# Refining a minibinder against a DUF1572 family protein

The target, a DUF1572 family protein from a Gemmatimonadaceae bacterium: MTSAFLIASRDYLLDEYLPKIRLVTTPLTDDDIWWRPVEGSNSIGNLILHIEGNARQWILGGVAGRENHRDRDGEFAARDGHSKAQLLTSLTASFRELGSAIMAVAPARLDEPRVIQGADTTVFGAIYHVVEHVSMHTGQIIQLAKWRAPGTVRLYEASSTSFTPLWKPDSTVAASADATGIADLSEG

The starting binder, 68 residues long: SIQKTLRQLRAAAKKYEDASDEEKKKALKKLYKQNPGISKDDFANLAALQTPFADLADEPGFADYLEQ

Predicted structure:
């Protein structure tokens, strides 16, 4: 259970959420990255800055004890100043650091108390928070990307018996090559 | 299209799984030139989704190498 939790946490961050973000943003321009549906909402750019800032604060800072300088207000105030490539490069580097930090946690230390961003938690709670937080915002990023570039990228290729994730290397799951774009509606 | 490029990259990942880094880079540059509708940064990003190419595609300067 305990080591399986650390492995799963790393794997979801590096092999599910990050690849999904990289794939769905591929057809987007820098303008699409900063687009907001309505006044007061967040862009994909805001969400990328936010998941990176949160994950670095909670895991690299709170769990691993590294110095952390976060500008949370700036994550939501940003309207430009970063290209898509810059955002994705930074996010990728941060997630690789997170994966290394997660795998360095001794399982016996998961119950150690932490105070992070004003919340009482544990090492386990901090890692779980980041995985849950990234999952939720990945869903928001996927939806925004579909609004800006509908029908240009699919996350899954469907068959009569399975869905094949397209953000991964060739899967061992047997699947028909007859998949249509309909499967993209069942993401998650 | 992005889906065509992704299929080509998945096929190349199988073919070059055990190849040297130089062979992988050469194969990726060839594929990039065969896909003129995708920017160097977007192509590098798609290549990074394939495990055999991930470390190479994420190296600083890789996208510039594609255009050399």
């Amino acid at each position: 259970m305990t080591s399986a939790f650390l492995i799963a946490s790393r794997d979801y961050l590096l092999d599910e959420y990050l690849p999904k973000i990289r794939l769905v943003t591929t057809p987007l321009t820098d303008d699409d990255i900063w687009w907001r549906p309505v006044e007061g909402s967040n862009s994909i750019g805001n969400l990328i800055l936010h998941i990176e800032g949160n994950a670095r604060q909670w895991i690299l800072g709170g769990v691993a004890g590294r110095e952390n300088h976060r500008d949370r207000d700036g994550e939501f105030a940003a309207r430009d100043g970063h290209s898509k490539a810059q955002l994705l490069t930074s996010l990728t580097a941060s997630f690789r650091e997170l994966g290394s930090a997660i795998m360095a946690v001794a399982p016996a230390r998961l119950d150690e108390p932490r105070v992070i961003q004003g919340a009482d938690t544990t090492v386990f709670g901090a890692i779980y928070h980041v995985v849950e937080h990234v999952s939720m915002h990945t869903g928001q990023i996927i939806q925004l990307a579909k609004w800006r570039a509908p029908g240009t990228v699919r996350l899954y290729e469907a068959s009569s018996t399975s869905f094949t994730p397209l953000w991964k290397p060739d899967s061992t799951v047997a699947a028909s090559a007859d998949a249509t774009g309909i499967a993209d509606l069942s993401e998650g | 299209s992005i889906q065509k490029t992704l299929r080509q990259l998945r096929a190349a990942a199988k073919k070059y799984e055990d190849a040297s880094d130089e062979e992988k880079k050469k194969a990726l540059k060839k594929l990039y030139k065969q896909n003129p509708g995708i920017s160097k940064d977007d192509f590098a990003n798609l290549a990074a989704l394939q495990t055999p190419f991930a470390d190479l595609a994420d190296e600083p300067g890789f996208a510039d190498y594609l255009e050399q």

The site on the target has a helical part, where basic R22, K84 and R96 accompany uncharged P19, L23 and T26, and a loop carrying L166 and D170. The binder meets the helical part mainly with helices 3 and 4, while its helix 1 reaches the loop. All structures and binding effects here come from computation, not experiment.

Each design mutates the best one so far, called the working design.

## 1. R10H

Binder R10, in helix 1, rests against target D170 and forms a salt bridge with it. How does R10H alter the way the binder recognises the target?

Prediction: Recognition is essentially unchanged, and the working design keeps R10. Histidine gives up the salt bridge but lies against target P169 and D170, which may make up the difference.

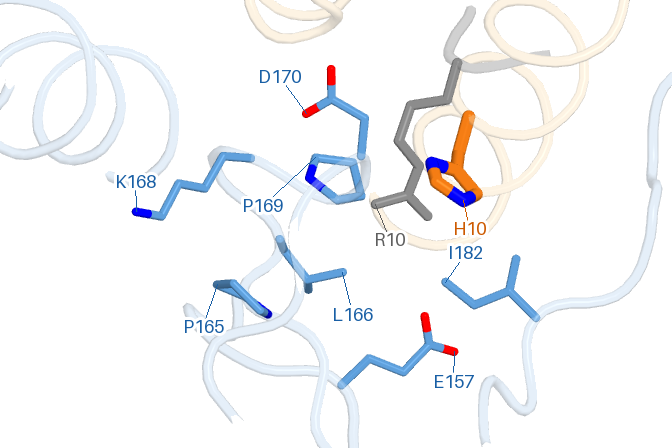
R10H near target P169 and D170, with the old side chain gray, the new one orange and target residues blue. The close-ups each come from a single predicted structure, whose polar contacts are dashed; a bond that most other predictions lack is treated as absent in the text.

## 2. Q50M

Q50, in a binder loop, only grazes target K168 and P169. Does Q50M do anything to binding at all?

Prediction: Yes, it weakens the modelled binding and is dropped. Methionine keeps just a faint contact with P169, so it may leave a nonpolar side chain exposed for little return.

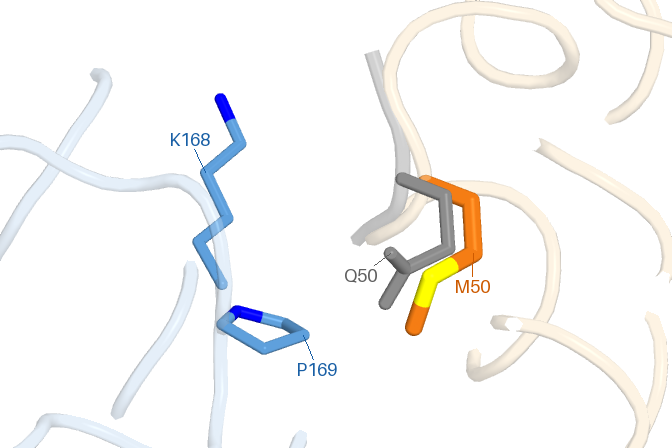
Q50M beside target K168 and P169.

## 3. N45H

Binder N45, in helix 3, leans on target R22 and hydrogen bonds to both its side chain and its backbone. Where does the N45H variant stand relative to the working design?

Prediction: About level, so N45 stays. Histidine loses the backbone bond, keeps the other R22 contacts and reaches target L88, apparently an even trade.

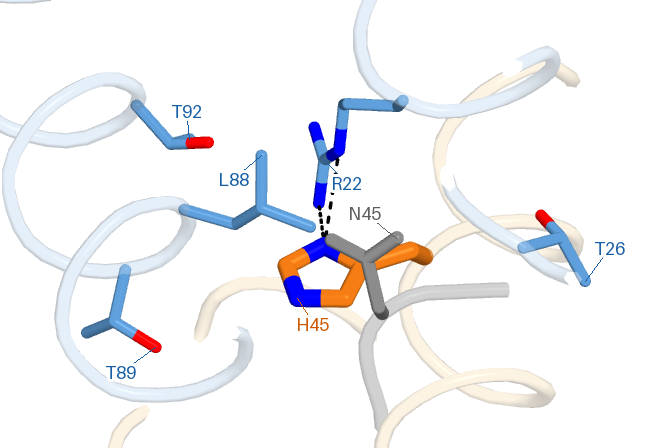
N45H with target R22, T26 and L88.

## 4. K14R/L49V/D58E

In the binder, K14 (helix 1) has no steady partner, L49 (helix 3) nestles against target P19, R22 and L23, and D58 (helix 4) forms salt bridges with target R22 and R96. Could K14R/L49V/D58E cost the binder some of its grip?

Prediction: Yes, the computed grip loosens greatly, and the mutations are discarded. R14 pairs with target D170, E58 keeps the salt bridges, and binder N45 gains a hydrogen bond to target T26. However, the shorter V49 reaches only R22, and E58 no longer lies against R96. Lost packing may outweigh the new polar contacts, though no single mutation can be blamed.

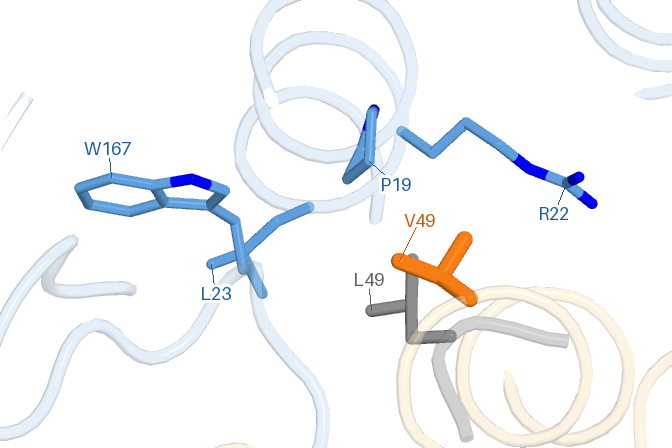
L49V with target P19, R22, L23 and W167.

## 5. D58M

Binder D58 sets its negative charge against target R22 and R96. Is the effect of D58M on affinity enhancing, neutral or detrimental?

Prediction: Strongly detrimental in the model, so D58 stays. Methionine touches target T92 and R96 but cannot form salt bridges, probably leaving the arginines without a countercharge. Elsewhere, binder N45 gains a hydrogen bond to target T26, and binder D41 leaves target A85.

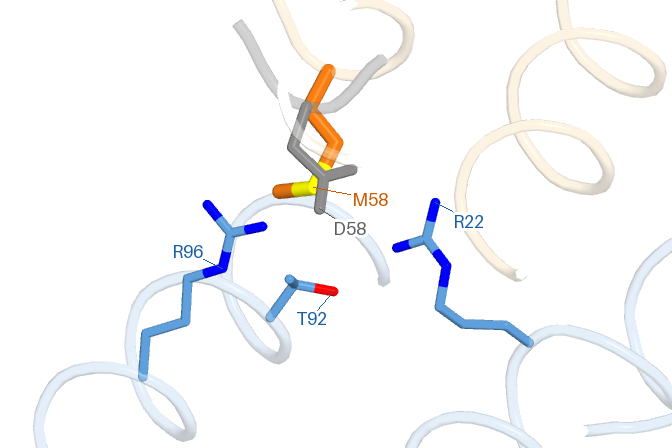
D58M among target R22, T92 and R96.

## 6. A54R

Binder A54, in helix 4, makes only glancing contact with target R96. How does A54R alter recognition of the target?

Prediction: Recognition improves, and A54R enters the working design. The long, positive side chain forms a salt bridge with target D15, which alanine cannot do. That likely explains the gain, even though binder N45 loses its hydrogen bond to the backbone of target R22.

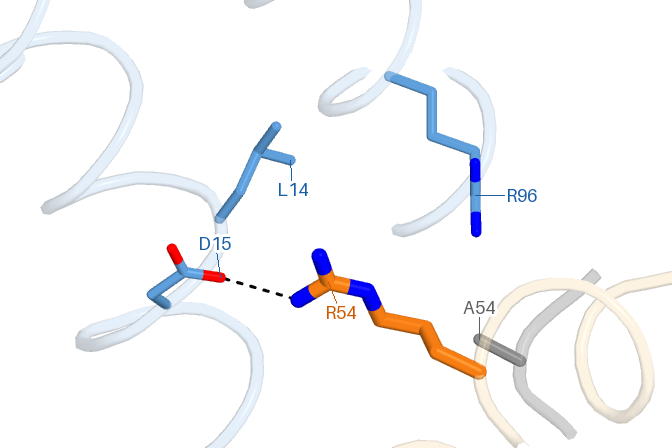
A54R with target L14, D15 and R96.

## 7. A48K

Binder A48, in helix 3, just brushes target R22. Does A48K make any difference to binding?

Prediction: Yes, it sharply weakens the expected binding and is rejected. The variant cannot be placed reliably on the target, so its contacts offer no explanation. A bulky, positive lysine might crowd or repel R22.

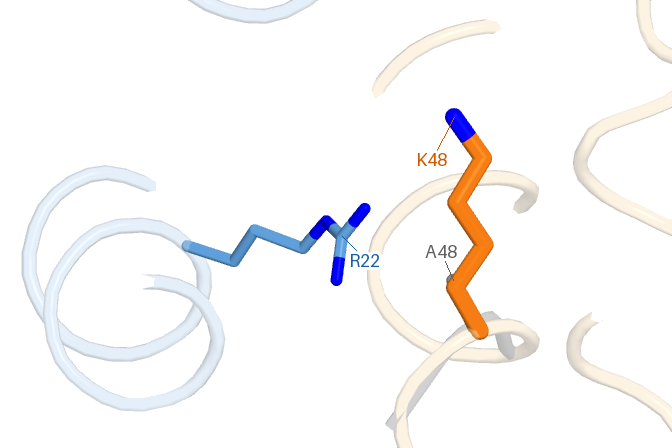
A48K next to target R22.

## 8. Q50Y

In the working design, Q50 now hydrogen bonds to the backbone of target D170. Where does Q50Y stand by comparison?

Prediction: Roughly level, and it is not kept. The ring settles against target P169 in place of that bond. Binder R7 gains a salt bridge to target E157 while binder R10 loses its bridge to D170, so the changes plausibly cancel.

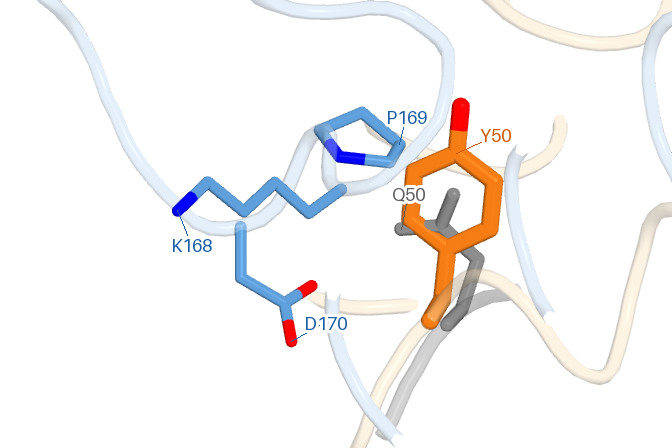
Q50Y alongside target K168, P169 and D170.

## 9. L6I/L46Y

Binder L6, in helix 1, contacts target L166, and binder L46, in helix 3, contacts target T26. Could L6I/L46Y loosen the binder's grip?

Prediction: No, the modelled grip stays much as before, and the pair is not adopted. Both new side chains keep the old partners. Binder R7 and R10 gain contacts with target E157 and T164 respectively, but binder I2 leaves target T26 and P27, and binder D41 leaves target A85. Contact seems to be merely redistributed.

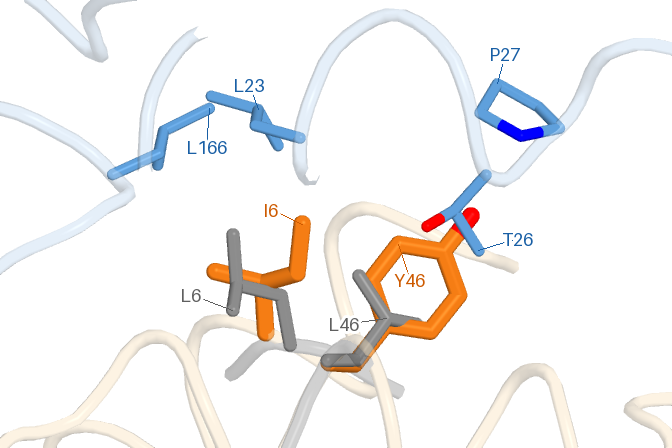
L6I/L46Y with target L23, T26, P27 and L166.

## 10. I2Y/L6M

In binder helix 1, I2 sits against target T26, P27 and V153, and L6 against target L166. How would you classify the effect of I2Y/L6M on affinity: enhancing, neutral or detrimental?

Prediction: Detrimental to computed affinity, so both are dropped. Y2 keeps T26 and P27 but loses V153, and M6 trades L166 for target L23. The binder shifts, and its N45 regains the bond to the backbone of target R22. The new shapes may seat helix 1 less well, though their separate effects are unknown.

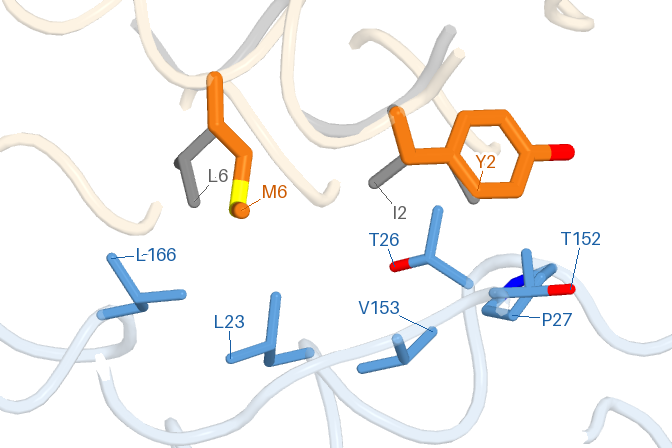
I2Y/L6M with target L23, T26, P27, V153 and L166.

## 11. R7H/D18N

Neither binder R7, in helix 1, nor binder D18, in a loop, touches the target consistently. How does R7H/D18N alter recognition?

Prediction: Recognition improves, and both mutations join the working design. H7 hydrogen bonds to E157, on a target strand, while N18 still has no steady partner. The new bond is a plausible cause, but neither mutation is tested alone.

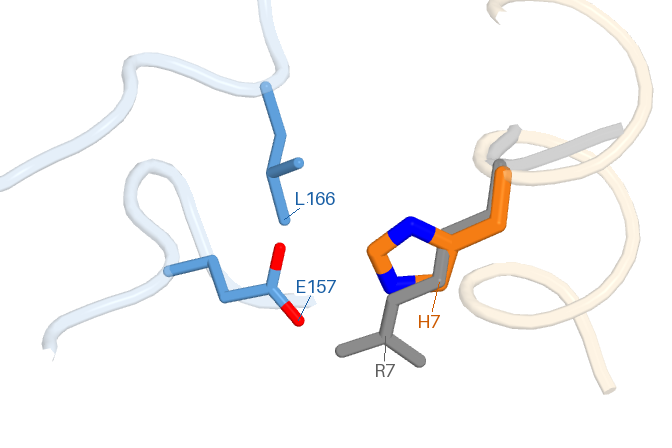
R7H near target E157 and L166.

## 12. L6I

Binder L6 now only skims target L23 and L166. Does L6I on its own do anything to binding?

Prediction: Yes, it strengthens the predicted binding and is carried forward. Isoleucine, which branches closer to the backbone, fits against L166, probably restoring useful nonpolar contact. The same mutation brings no gain in design 9, where L46Y is present and R7H/D18N absent, so its value appears to depend on context.

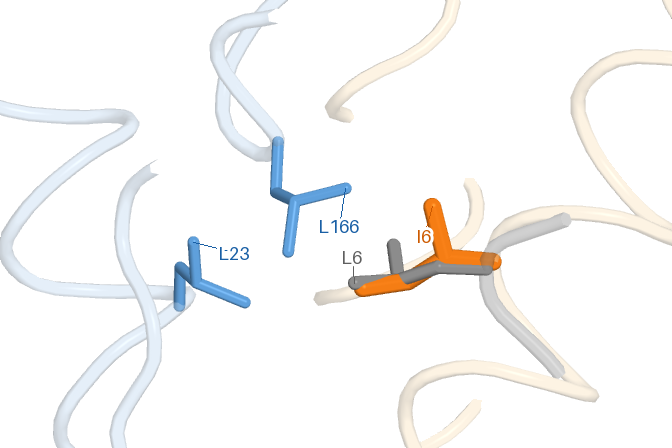
L6I with target L23 and L166.

## 13. Q50N

Binder Q50 now lightly touches target K168, P169 and D170. Is the Q50N variant ahead of, behind or level with the working design?

Prediction: About level, so Q50 remains. The shorter amide rests on P169, and binder D58 picks up target T92. These gains may be offset as binder I6 leaves target L166 and binder K14 loses a salt bridge it has acquired with D170.

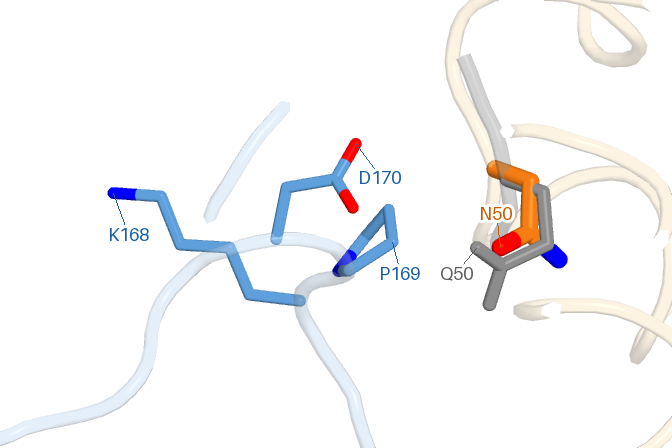
Q50N near target K168, P169 and D170.

## 14. D42Q

Binder D42, in helix 3, lies against target T26 and forms a salt bridge with target K84. Could D42Q cost the binder some of its hold?

Prediction: Yes, the modelled hold becomes much weaker, and D42 stays. Glutamine still touches T26 and adds a hydrogen bond to its backbone, but the salt bridge disappears, and binder D41 leaves target A85. A neutral hydrogen bond seems a poor substitute for the charge pair.

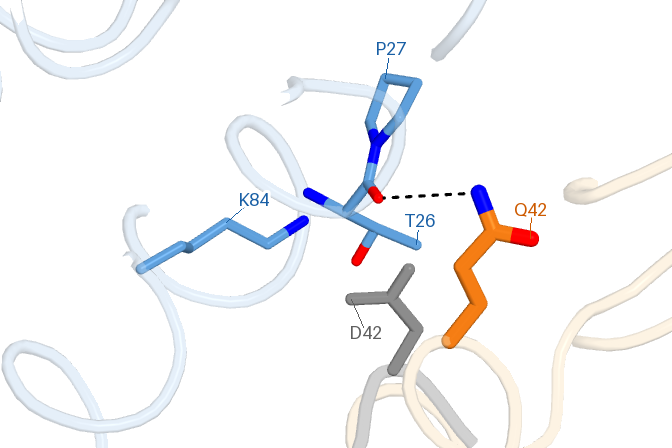
D42Q with target T26, P27 and K84.

## 15. T5I/E17A/Y32F

Binder T5 (helix 1), E17 (a loop) and Y32 (helix 2) all lack lasting contact with the target. Is T5I/E17A/Y32F enhancing, neutral or detrimental for affinity?

Prediction: Enhancing in the model, and all three enter the working design. None of the new residues engages the target steadily. Binder D58 gains contact with target T92, while binder K14 loses its salt bridge to target D170. These contacts do not clearly explain the gain; the mutations might together favor the binder's own fold.

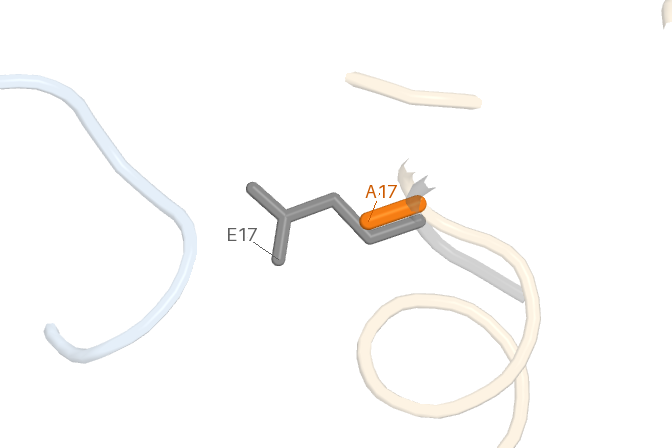
E17A, with no target residue near enough to draw.

## 16. A48S/D58M

Binder A48 scarcely reaches target R22, while binder D58 pairs with target R22 and R96 and touches T92. How does A48S/D58M alter the way the binder recognises the target?

Prediction: Recognition worsens greatly, and neither mutation is kept. S48 hydrogen bonds to R22, and M58 lies against T92 and R96, but the salt bridges from position 58 vanish, as does the one from binder D55 to R96. Given design 5, removing the aspartate is the likely main cause.

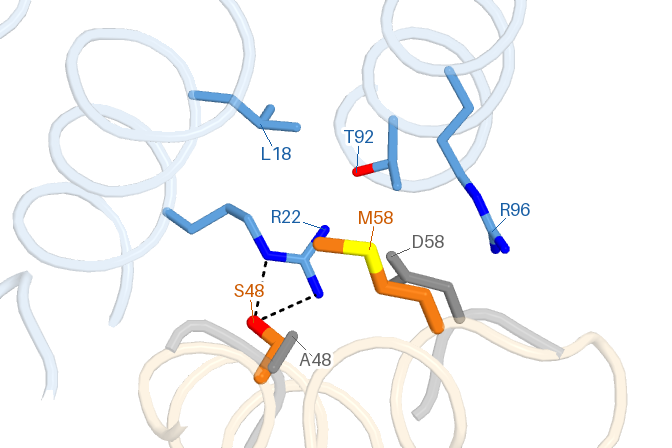
A48S/D58M with target L18, R22, T92 and R96.

## What this target wants from a binder

The best overall is design 15, which carries T5I/L6I/R7H/E17A/D18N/Y32F/A54R. It is predicted to bind far better than the starting binder, with a confidently modelled interface.

Its sequence: SIQKIIHQLRAAAKKYANASDEEKKKALKKLFKQNPGISKDDFANLAALQTPFRDLADEPGFADYLEQ

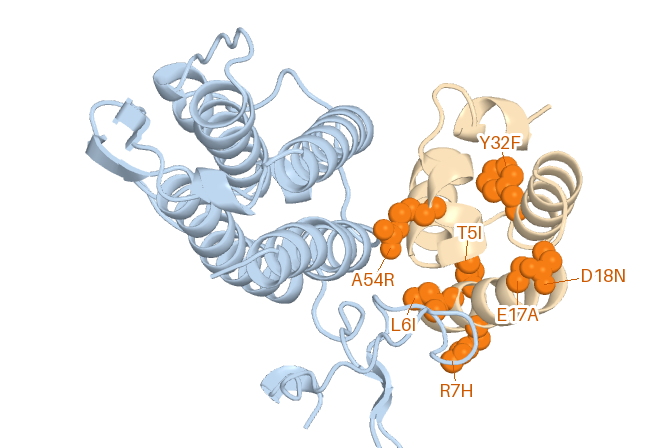
The final complex, with the target pale blue, the binder pale orange and side chains that differ from the start as orange spheres.

Above all, the predictions favor matching the charges on the target's helices. That means acidic binder residues at 42, facing target K84, and at 58, facing target R22 and R96, plus an arginine at 54 for target D15. Binder D55 also pairs with R96, and either asparagine or histidine at 45 can hydrogen bond to R22.

They also favor well-fitted aliphatic side chains: binder I2 on target T26 and P27, I6 on target L166, and L49 on target P19, L23 and W167. Binder H7 offers a hydrogen bond to target E157, though its benefit is seen only alongside D18N. Binder position 10 accepts arginine or histidine, and position 50 accepts glutamine, asparagine or tyrosine.

The predictions argue against neutralising binder D42 or D58, and against lysine at 48 or methionine at 50. Shortening L49 and enlarging I2 also look risky, although both are tried only in combination with other mutations.